Side-chain changes in a minibinder against Penicillium hemopexin

Target, hemopexin from Penicillium (possibly a single domain of the protein): MSGASIDAAYIEPSNGHGYVFKGDRYVCIKVIPGTTIDRINWGPKAYAEAWKSLVHAGFTMVDAVIPIPDNTGSIWVFSGVKYARINFKDDKVTFGPALIAENWPSLVKAGFPTVDAILPTPGEPNHAYFFYKDQFARVTLTPGKAESSIVYGPSHIAKNWPVLASSGIHRLDAVIPAPGFPNDAYFFLGDKYVRLTVEPGTVQDKIVFGPASVVKHWPALKDL

Starting binder, 93 residues: SFFAGLTQGQKEAKFKKLMRKILRDAMKRYKAENGPLPAGLEPLEVIEDVVDEVEDTGNLQYLMNTFEREGEQPLRKILYLLLADMIKQKAAQ

Predicted complex (target, then binder):
């Protein structure tokens, strides 16, 4: 009942493998595409034991992650006011740590000093939704660099994502693409999640399932 | 529609019957592609374990929604993946 919510997740949409972060710990999981059925591949463990890149970057927690759309297998990892580019296969920092305020002009313009969650925009490989508190912005991504511009926002989640608001999700702990369904995503807040079909540029997003319990539906996360 | 006129309990029962039918097809395909199951695994028991896990993890409604929205082919893909994963999990025990 008293467990803390997850901080961030990265799940590869094509195969469902990835990582979920909470505090200084992570779990490596596989989510069976089209479901929330998950398996532990490794952990839970303190990431200082296995993620030399996160330690090297000085990150004591992870707020958000997103794959970089540049075919390198690299991700951007956000922690507090900082971010880094990390290659997860090599477990190496390839850029940073660096300040968000010095490198992400779209986030500065949106007034987002930190990032709570990021969702690659369905159907738009160089766009992503960035979430901060009760707001979001849709921004462009430049492959290989942290440069960005605002496509839409900042705006309130409740105004533009009414199905999240009606489900009691007015801010996010994390969001991931649903493996096997590229237009769907799982949105997390506390022990609550929903699966939505996301239609960019509309308020017509549709609940596929939820709100429902994370502890019940994501058993690989229960001990994290 | 497949669920028209049914109570929620009736929808779930009808859908689980469909799942078993699809999983039997998936088992035949799995064996054709991968050879016989590891020793000690019975096909029908594996199929029931998939159905049970889908229900016990709250994924039954997800799959019903997928079927209504996207039709049978995405459901068949998902059930094959679940079957293959269940076989892998049991073989590792």
């Amino acid at each position: 009942m008293s467990g803390a919510s997850i901080d961030a997740a990265y799940i590869e949409p094509s195969n469902g493998h990835g990582y979920v972060f909470k505090g200084d710990r992570y779990v490596c999981i596989k989510v069976i595409p089209g479901t929330t059925i998950d398996r532990i591949n490794w952990g839970p463990k303190a990431y200082a034991e296995a993620w030399k890149s996160l330690v090297h970057a000085g990150f004591t927690m992870v707020d958000a992650v997103i794959p970089i759309p540049d075919n390198t297998g690299s991700i951007w990892v956000f922690s507090g006011v900082k971010y880094a580019r990390i290659n997860f296969k090599d477990d190496k920092v390839t850029f940073g740590p660096a300040l968000i305020a010095e490198n992400w002009p779209s986030l500065v313009k949106a007034g987002f000093p930190t990032v709570d969650a990021i969702l690659p925009t369905p159907g738009e490989p160089n766009h992503a939704y960035f979430f901060y508190k009760d707001q979001f912005a849709r921004v462009t991504l430049t492959p290989g660099k942290a440069e960005s511009s605002i496509v839409y926002g900042p705006s309130h989640i409740a105004k533009n994502w009414p199905v999240l608001a009606s489900s009691g999700i007015h801010r996010l702990d994390a969001v991931i693409p649903a493996p096997g369904f590229p237009n769907d995503a799982y949105f997390f807040l506390g022990d609550k999640y929903v699966r939505l079909t996301v239609e960019p540029g509309t308020v017509q997003d549709k609940i596929v399932f939820g709100p429902a319990s994370v502890v019940k539906h994501w058993p690989a996360l229960k001990d994290l | 529609s497949f669920f028209a006129g049914l109570t929620q309990g009736q929808k779930e029962a009808k859908f689980k019957k469909l799942m078993r039918k699809i999983l039997r097809d998936a088992m035949k395909r799995y064996k054709a592609e991968n050879g016989p199951l590891p020793a000690g695994l019975e096909p029908l028991e594996v199929i029931e374990d998939v159905v049970d896990e889908v229900e016990d993890t709250g994924n039954l409604q997800y799959l019903m929604n997928t079927f209504e929205r996207e039709g049978e082919q995405p459901l068949r893909k998902i059930l094959y993946l679940l079957l293959a994963d269940m076989i892998k999990q049991k073989a590792a025990q």

The site on the target included a loop running from I32 to I37, flanked by the basic strand residues K30 and R39. Beside it lay loop residue F181, a strand surface made of D184, Y186, Y193, R195, T197, V208 and F209, and the helical residues K216, H217 and P219. The binder faced this site with its second, third and fourth helices, and every changed residue below belongs to the binder.

Nothing was measured in the lab: the structures were computed, and each effect was judged by how a prediction model scored the interface. Each variant was made from the best design so far and compared with it.

The first variant, E53→R with L63→M, was predicted to bind far worse. In helix 2, E53 had rested against target I37 and formed a salt bridge with target R39. Arginine kept the I37 contact but lost the bridge, and probably suffered from bringing a positive charge near another. L63 in helix 3 had only grazed target G34 and T35, and methionine made no lasting contact. Binder Y62 also shifted its hydrogen bond from target Y193 to R195. The charge reversal is a plausible cause, though the two changes were not separated.

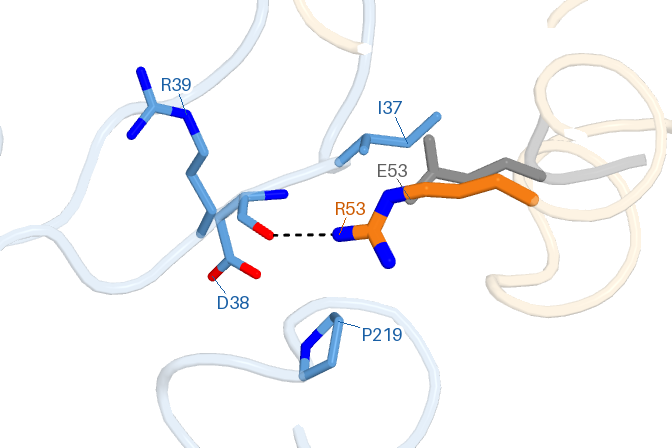
E53→R near target I37, D38, R39 and P219, with the old side chain in gray, the new one in orange and target residues in blue. Only one of the repeated predictions is pictured each time, with dashes for its possible hydrogen bonds; a bond that most other predictions lack is treated as absent in the text.

E53→K together with L81→Y also underperformed in silico by a wide margin. The model could not place this binder with confidence, so only the old contacts offer clues. Lysine again put a positive charge where target R39 had found an acid. In helix 4, tyrosine replaced a leucine that had lain against target P33, and its larger ring may have fitted poorly there.

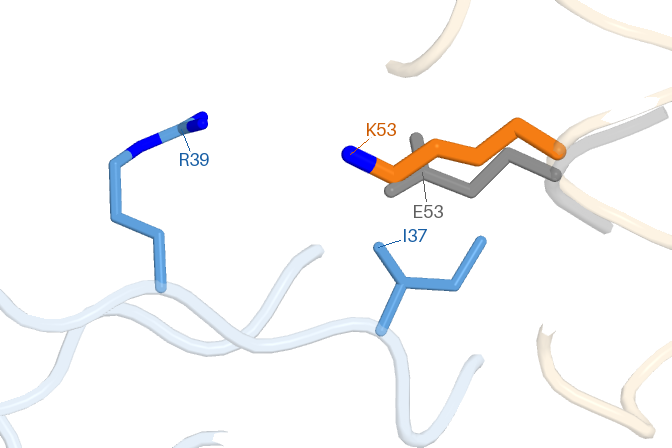
E53→K beside target I37 and R39.

L82→F alone was predicted to be very harmful, and it left no reliable binding pose. L82 in helix 4 had nestled among target I32, T35 and I37. Phenylalanine is also hydrophobic, so the result suggests that shape mattered, with a broad, rigid ring unable to take the place of a branched aliphatic side chain.

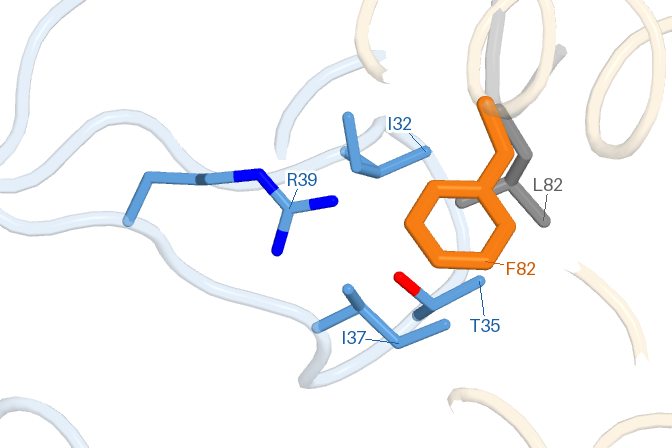
L82→F among target I32, T35, I37 and R39.

With E70→P, the design was inferior by the score. E70 in helix 3 had just brushed target F181, and proline had no steady contact. So small a loss explains little. Proline lacks a backbone amide hydrogen and may have disturbed the helix next to binder R69, which did engage the target.

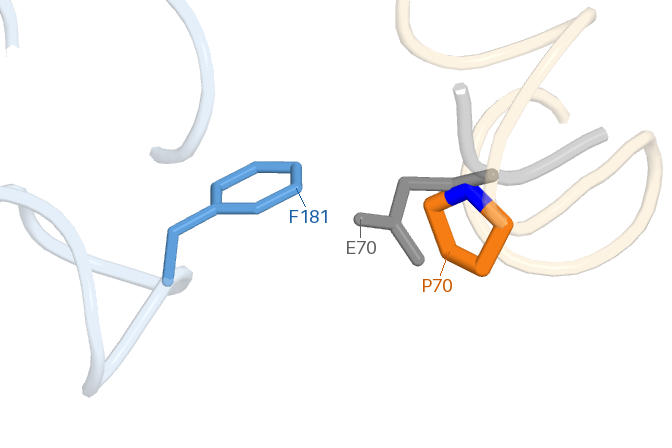
E70→P next to target F181.

R69→F was predicted to bind worse. The arginine had reached from helix 3 to form a salt bridge with target D184, whereas phenylalanine found no regular partner. The likely cost was the lost charge pair, which an aromatic ring cannot supply.

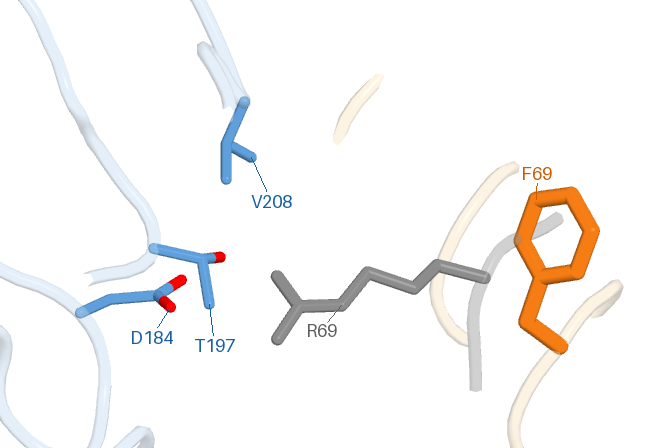
R69→F with target D184, T197 and V208.

The variant N59→Q was far inferior by the score. N59 in helix 3 had lain against target T35 and I37 and hydrogen-bonded to both the backbone and side chain of T36. Glutamine kept all of this and added packing against T36, so the contacts do not account for the drop. One possibility is that its extra methylene allowed the same bonds only with strain.

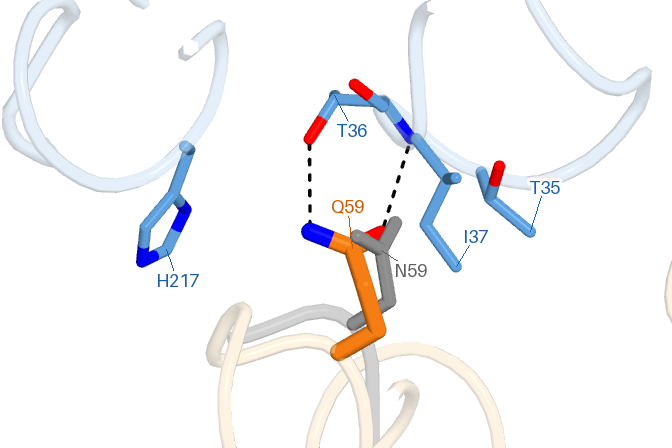
N59→Q with target T35, T36, I37 and H217.

Q89→Y underperformed in silico. Both the glutamine and the tyrosine at this helix 4 position leaned on target R39. Aromatic rings can stack favorably on arginine, but no benefit appeared here, and the unchanged contact leaves the decline unexplained.

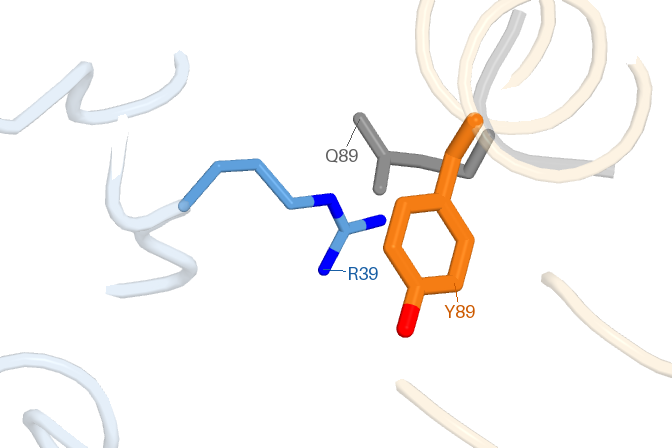
Q89→Y beside target R39.

The pair T57→K and I78→Y was predicted to bind much worse, with no dependable placement on the target. T57 in helix 2 had lightly touched target T36, I37, K216 and H217, and I78 in helix 4 had sat against target G34 and F181. Lysine may have been repelled by K216, or tyrosine may have crowded the loop. Neither was tried alone.

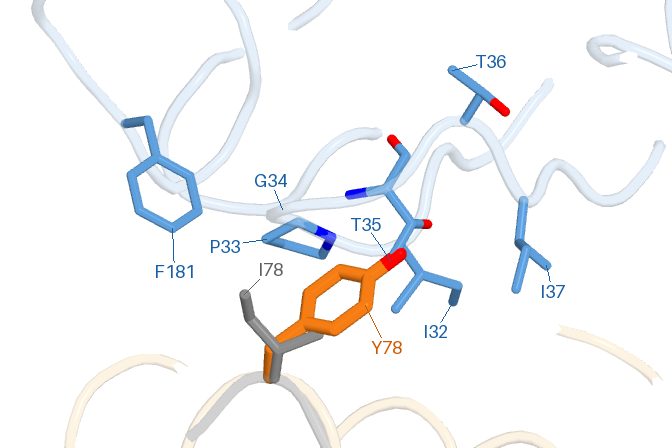
I78→Y, with the variant laid onto the earlier design's pose, shown with target I32 to I37 and F181.

Combining E53→F with L63→G was predicted to be strongly harmful. The binding pose became uncertain. Phenylalanine removed the acid that had paired with target R39. L63 had little contact to lose, but glycine favors helices poorly and could have loosened helix 3.

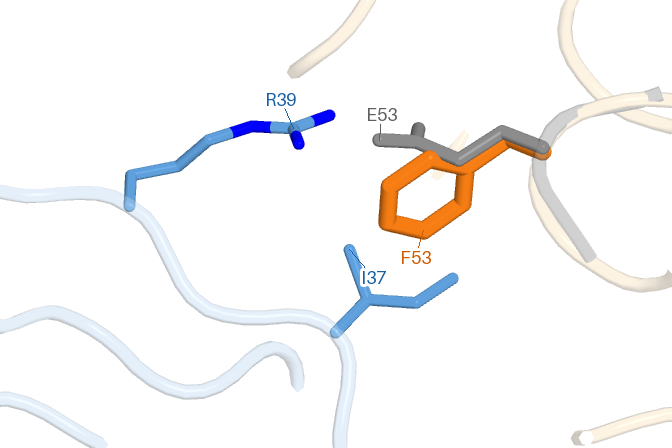
E53→F near target I37 and R39, with the variant laid onto the earlier design's pose.

D85→M, made on its own, underperformed severely in silico and gave no trustworthy pose. D85 in helix 4 had touched target I32 and R39 and formed a second salt bridge to that arginine, alongside binder E53. Methionine could offer hydrophobic surface but no charge, which suggests that the carboxylate was an important part of this contact.

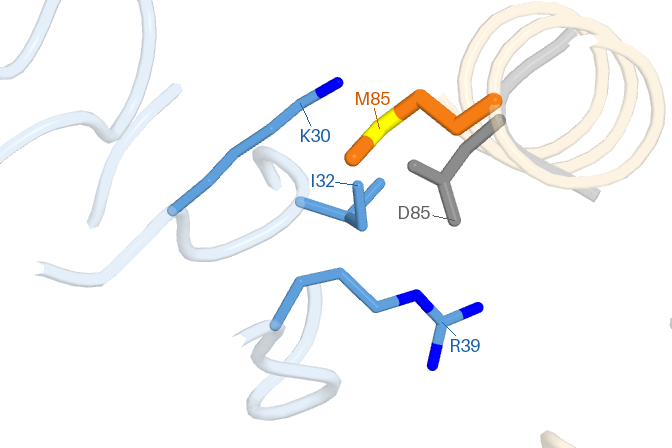
D85→M near target K30, I32 and R39, with the variant laid onto the earlier design's pose.

Y62→I with L82→K was inferior by the score, and greatly so. The model again failed to settle on a pose. Y62 in helix 3 had lain against target T36, R195 and F209 and hydrogen-bonded to Y193, a bond that an isoleucine side chain cannot make. Lysine at 82 would have brought a charge into the largely nonpolar contact with target I32, T35 and I37. Either could have been responsible.

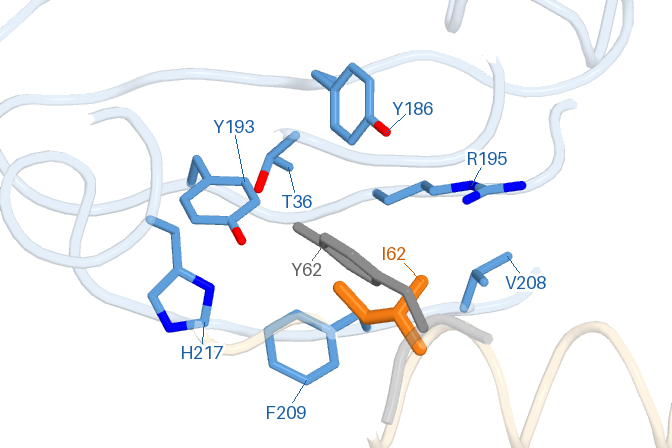
Y62→I, with the variant laid onto the earlier design's pose, among target T36, Y186, Y193, R195, V208, F209 and H217.

A variant carrying E53→A and Y62→W was predicted to bind far worse. Its position on the target was unresolved. Alanine gave up the salt bridge to target R39, while tryptophan traded the tyrosine hydroxyl for a bulkier ring system. Every replacement of E53 had removed the acid and fared badly, but each came with a second change, so the case for that acid remained indirect.

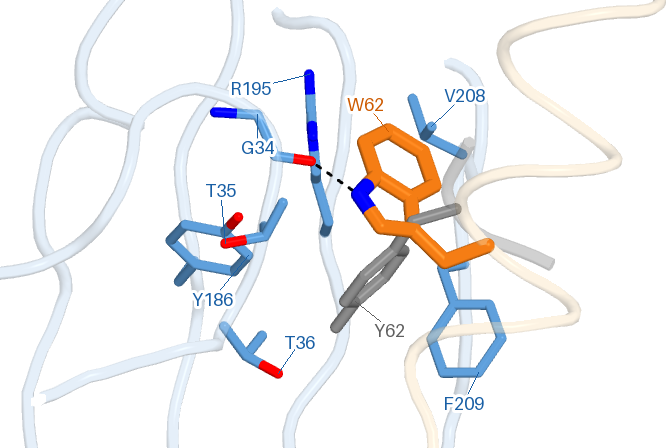
Y62→W among target G34, T35, T36, Y186, R195, V208 and F209.

R69→Q plus D85→E was predicted to be harmful. Glutamine lost the bridge to target D184, as phenylalanine had. The longer glutamate at 85 left target I32 and R39 and paired with K30 instead. Binder T57 and Q89 gained hydrogen bonds to target H217 and R39, but binder N65 lost its bond to the V208 backbone, and binder I78 and L82 lost some loop packing. Keeping an acid at 85 evidently did not guarantee keeping its partner, though its share of the decline is unknown.

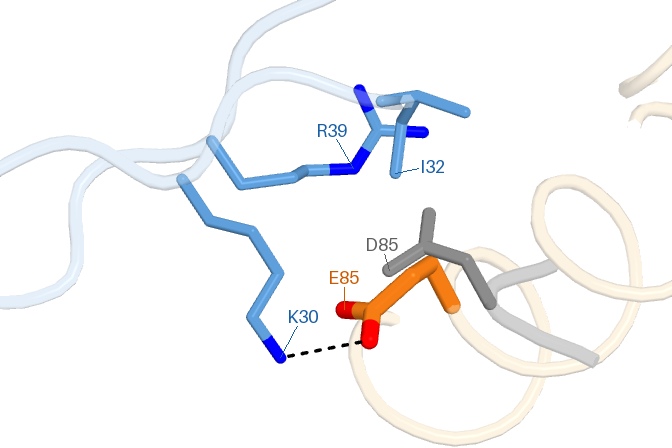
D85→E with target K30, I32 and R39.

By the score, L81→K was far inferior, and no convincing pose emerged. The leucine had covered target P33, whose ring offers a nonpolar surface with nothing to balance a charge. Together with the earlier variant containing L81→Y, this suggests that the spot suited a moderately sized hydrophobic residue.

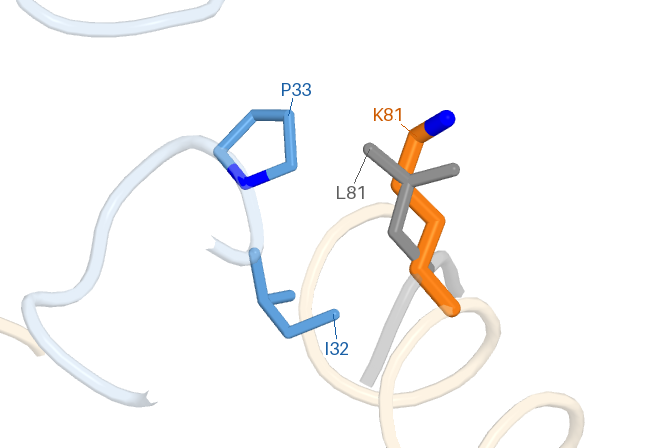
L81→K beside target I32 and P33.

L44→E with Y62→Q was predicted to bind better. Position 44 in helix 2 had no steady target contact with either residue. Glutamine at 62 stayed against target F209, gave up the tyrosine's contacts with T36 and Y193, and hydrogen-bonded to R195. Binder T57 also came to rest on target P219. A slim, flexible amide may have suited this polar patch better than tyrosine, isoleucine or tryptophan, although an indirect effect of E44 cannot be excluded. Both changes were carried forward in the new best design so far.

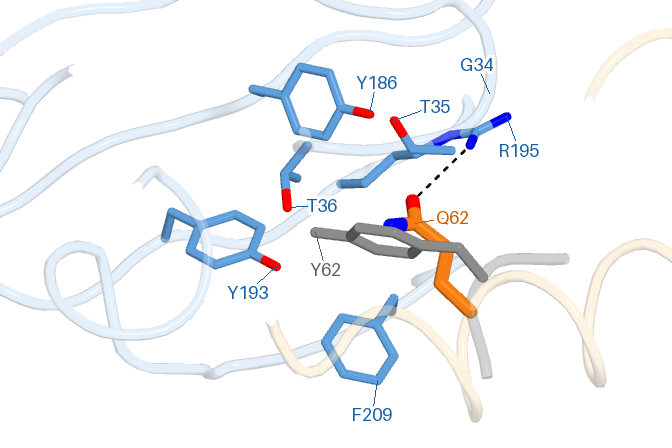
Y62→Q among target G34, T35, T36, Y186, Y193, R195 and F209.

On that background, G58→S and Q89→E together underperformed in silico. G58, in the loop before helix 3, had skimmed target F209, K216 and H217. Serine packed against H217 and made a backbone hydrogen bond to it, while glutamate at 89 scarcely reached target R39 despite its opposite charge. Binder D85 gained a bridge to target K30 but lost its packing on R39, and binder T57 and L82 slipped off target P219 and T35. The new contacts apparently did not repay these losses, and neither change was kept.

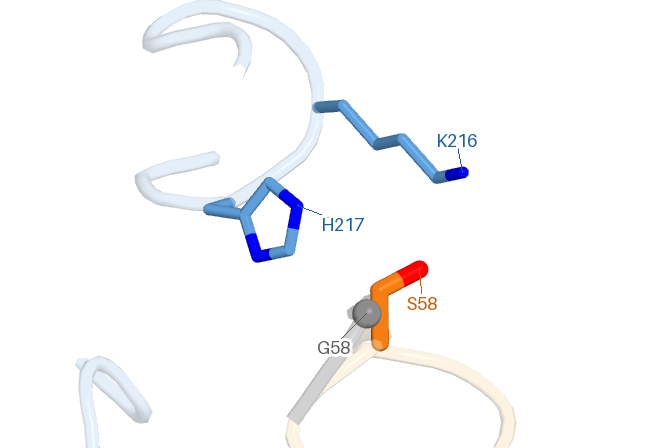
G58→S beside target K216 and H217.

The single change K88→E outperformed the best design so far in silico. K88 in helix 4 had no steady contact at this stage, and in the starting design it had sat close to the like charge of target K30. Glutamate formed a salt bridge with K30. Binder D85 now paired with K30 as well as R39, and binder Q62 gained a hydrogen bond to target Y193. Turning a possible repulsion into an attraction is the likely explanation, and E88 was kept alongside E44 and Q62.

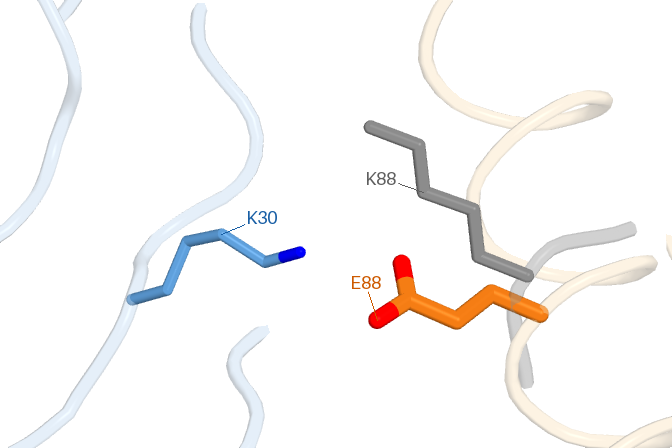
K88→E next to target K30.

Adding E70→A and Q89→D was predicted to be highly harmful. By then E70 packed against target F181, a contact that alanine lost, and the short aspartate hardly reached target R39. Binder G58 gained a backbone hydrogen bond to target H217, but binder T57, N59 and Q62 lost contacts with target P219, I37 and Y193, respectively. The two changes cannot be disentangled, although neither variant with an acid at 89 had held the R39 contact well.

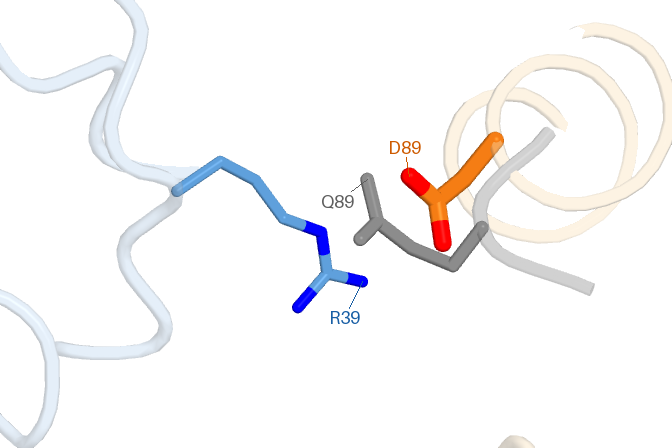
Q89→D beside target R39.

The best design overall carried L44→E, Y62→Q and K88→E. It was predicted to bind far better than the starting design, and its interface was modelled with confidence.

Final binder: SFFAGLTQGQKEAKFKKLMRKILRDAMKRYKAENGPLPAGLEPEEVIEDVVDEVEDTGNLQQLMNTFEREGEQPLRKILYLLLADMIEQKAAQ

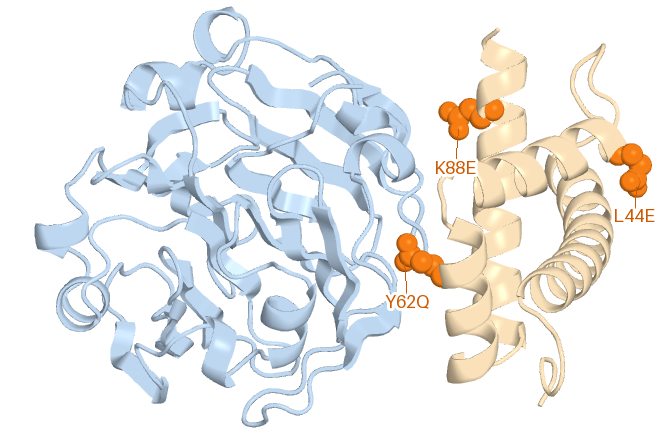
The final complex, with the target in pale blue, the binder in pale orange and the side chains that differ from the start as orange spheres.

Against this target, the predictions favored acids facing the basic pair K30 and R39, with binder E53 bridging to R39, E88 to K30 and D85 to both. They favored aliphatic side chains along the target's I32 to I37 loop, namely binder I78, L81 and L82, with the short amide of N59 bonding to target T36. On the strand surface, the preferred design had Q62 hydrogen-bonded to target Y186, Y193 and R195, N65 bonded to the V208 backbone and R69 paired with D184. Binder T57, Q61, T66, E70 and Q89 supplied further packing. The support for E53, I78 and Q62 came only from paired changes.

The predictions disfavored positive charge facing target K30 or R39, aromatic or charged residues at binder positions 81 and 82, proline at 70, and removal of the charges at 69 and 85. Even lengthening N59 by one carbon was predicted to be costly, and further acid at 89 brought no gain in the variants that carried it.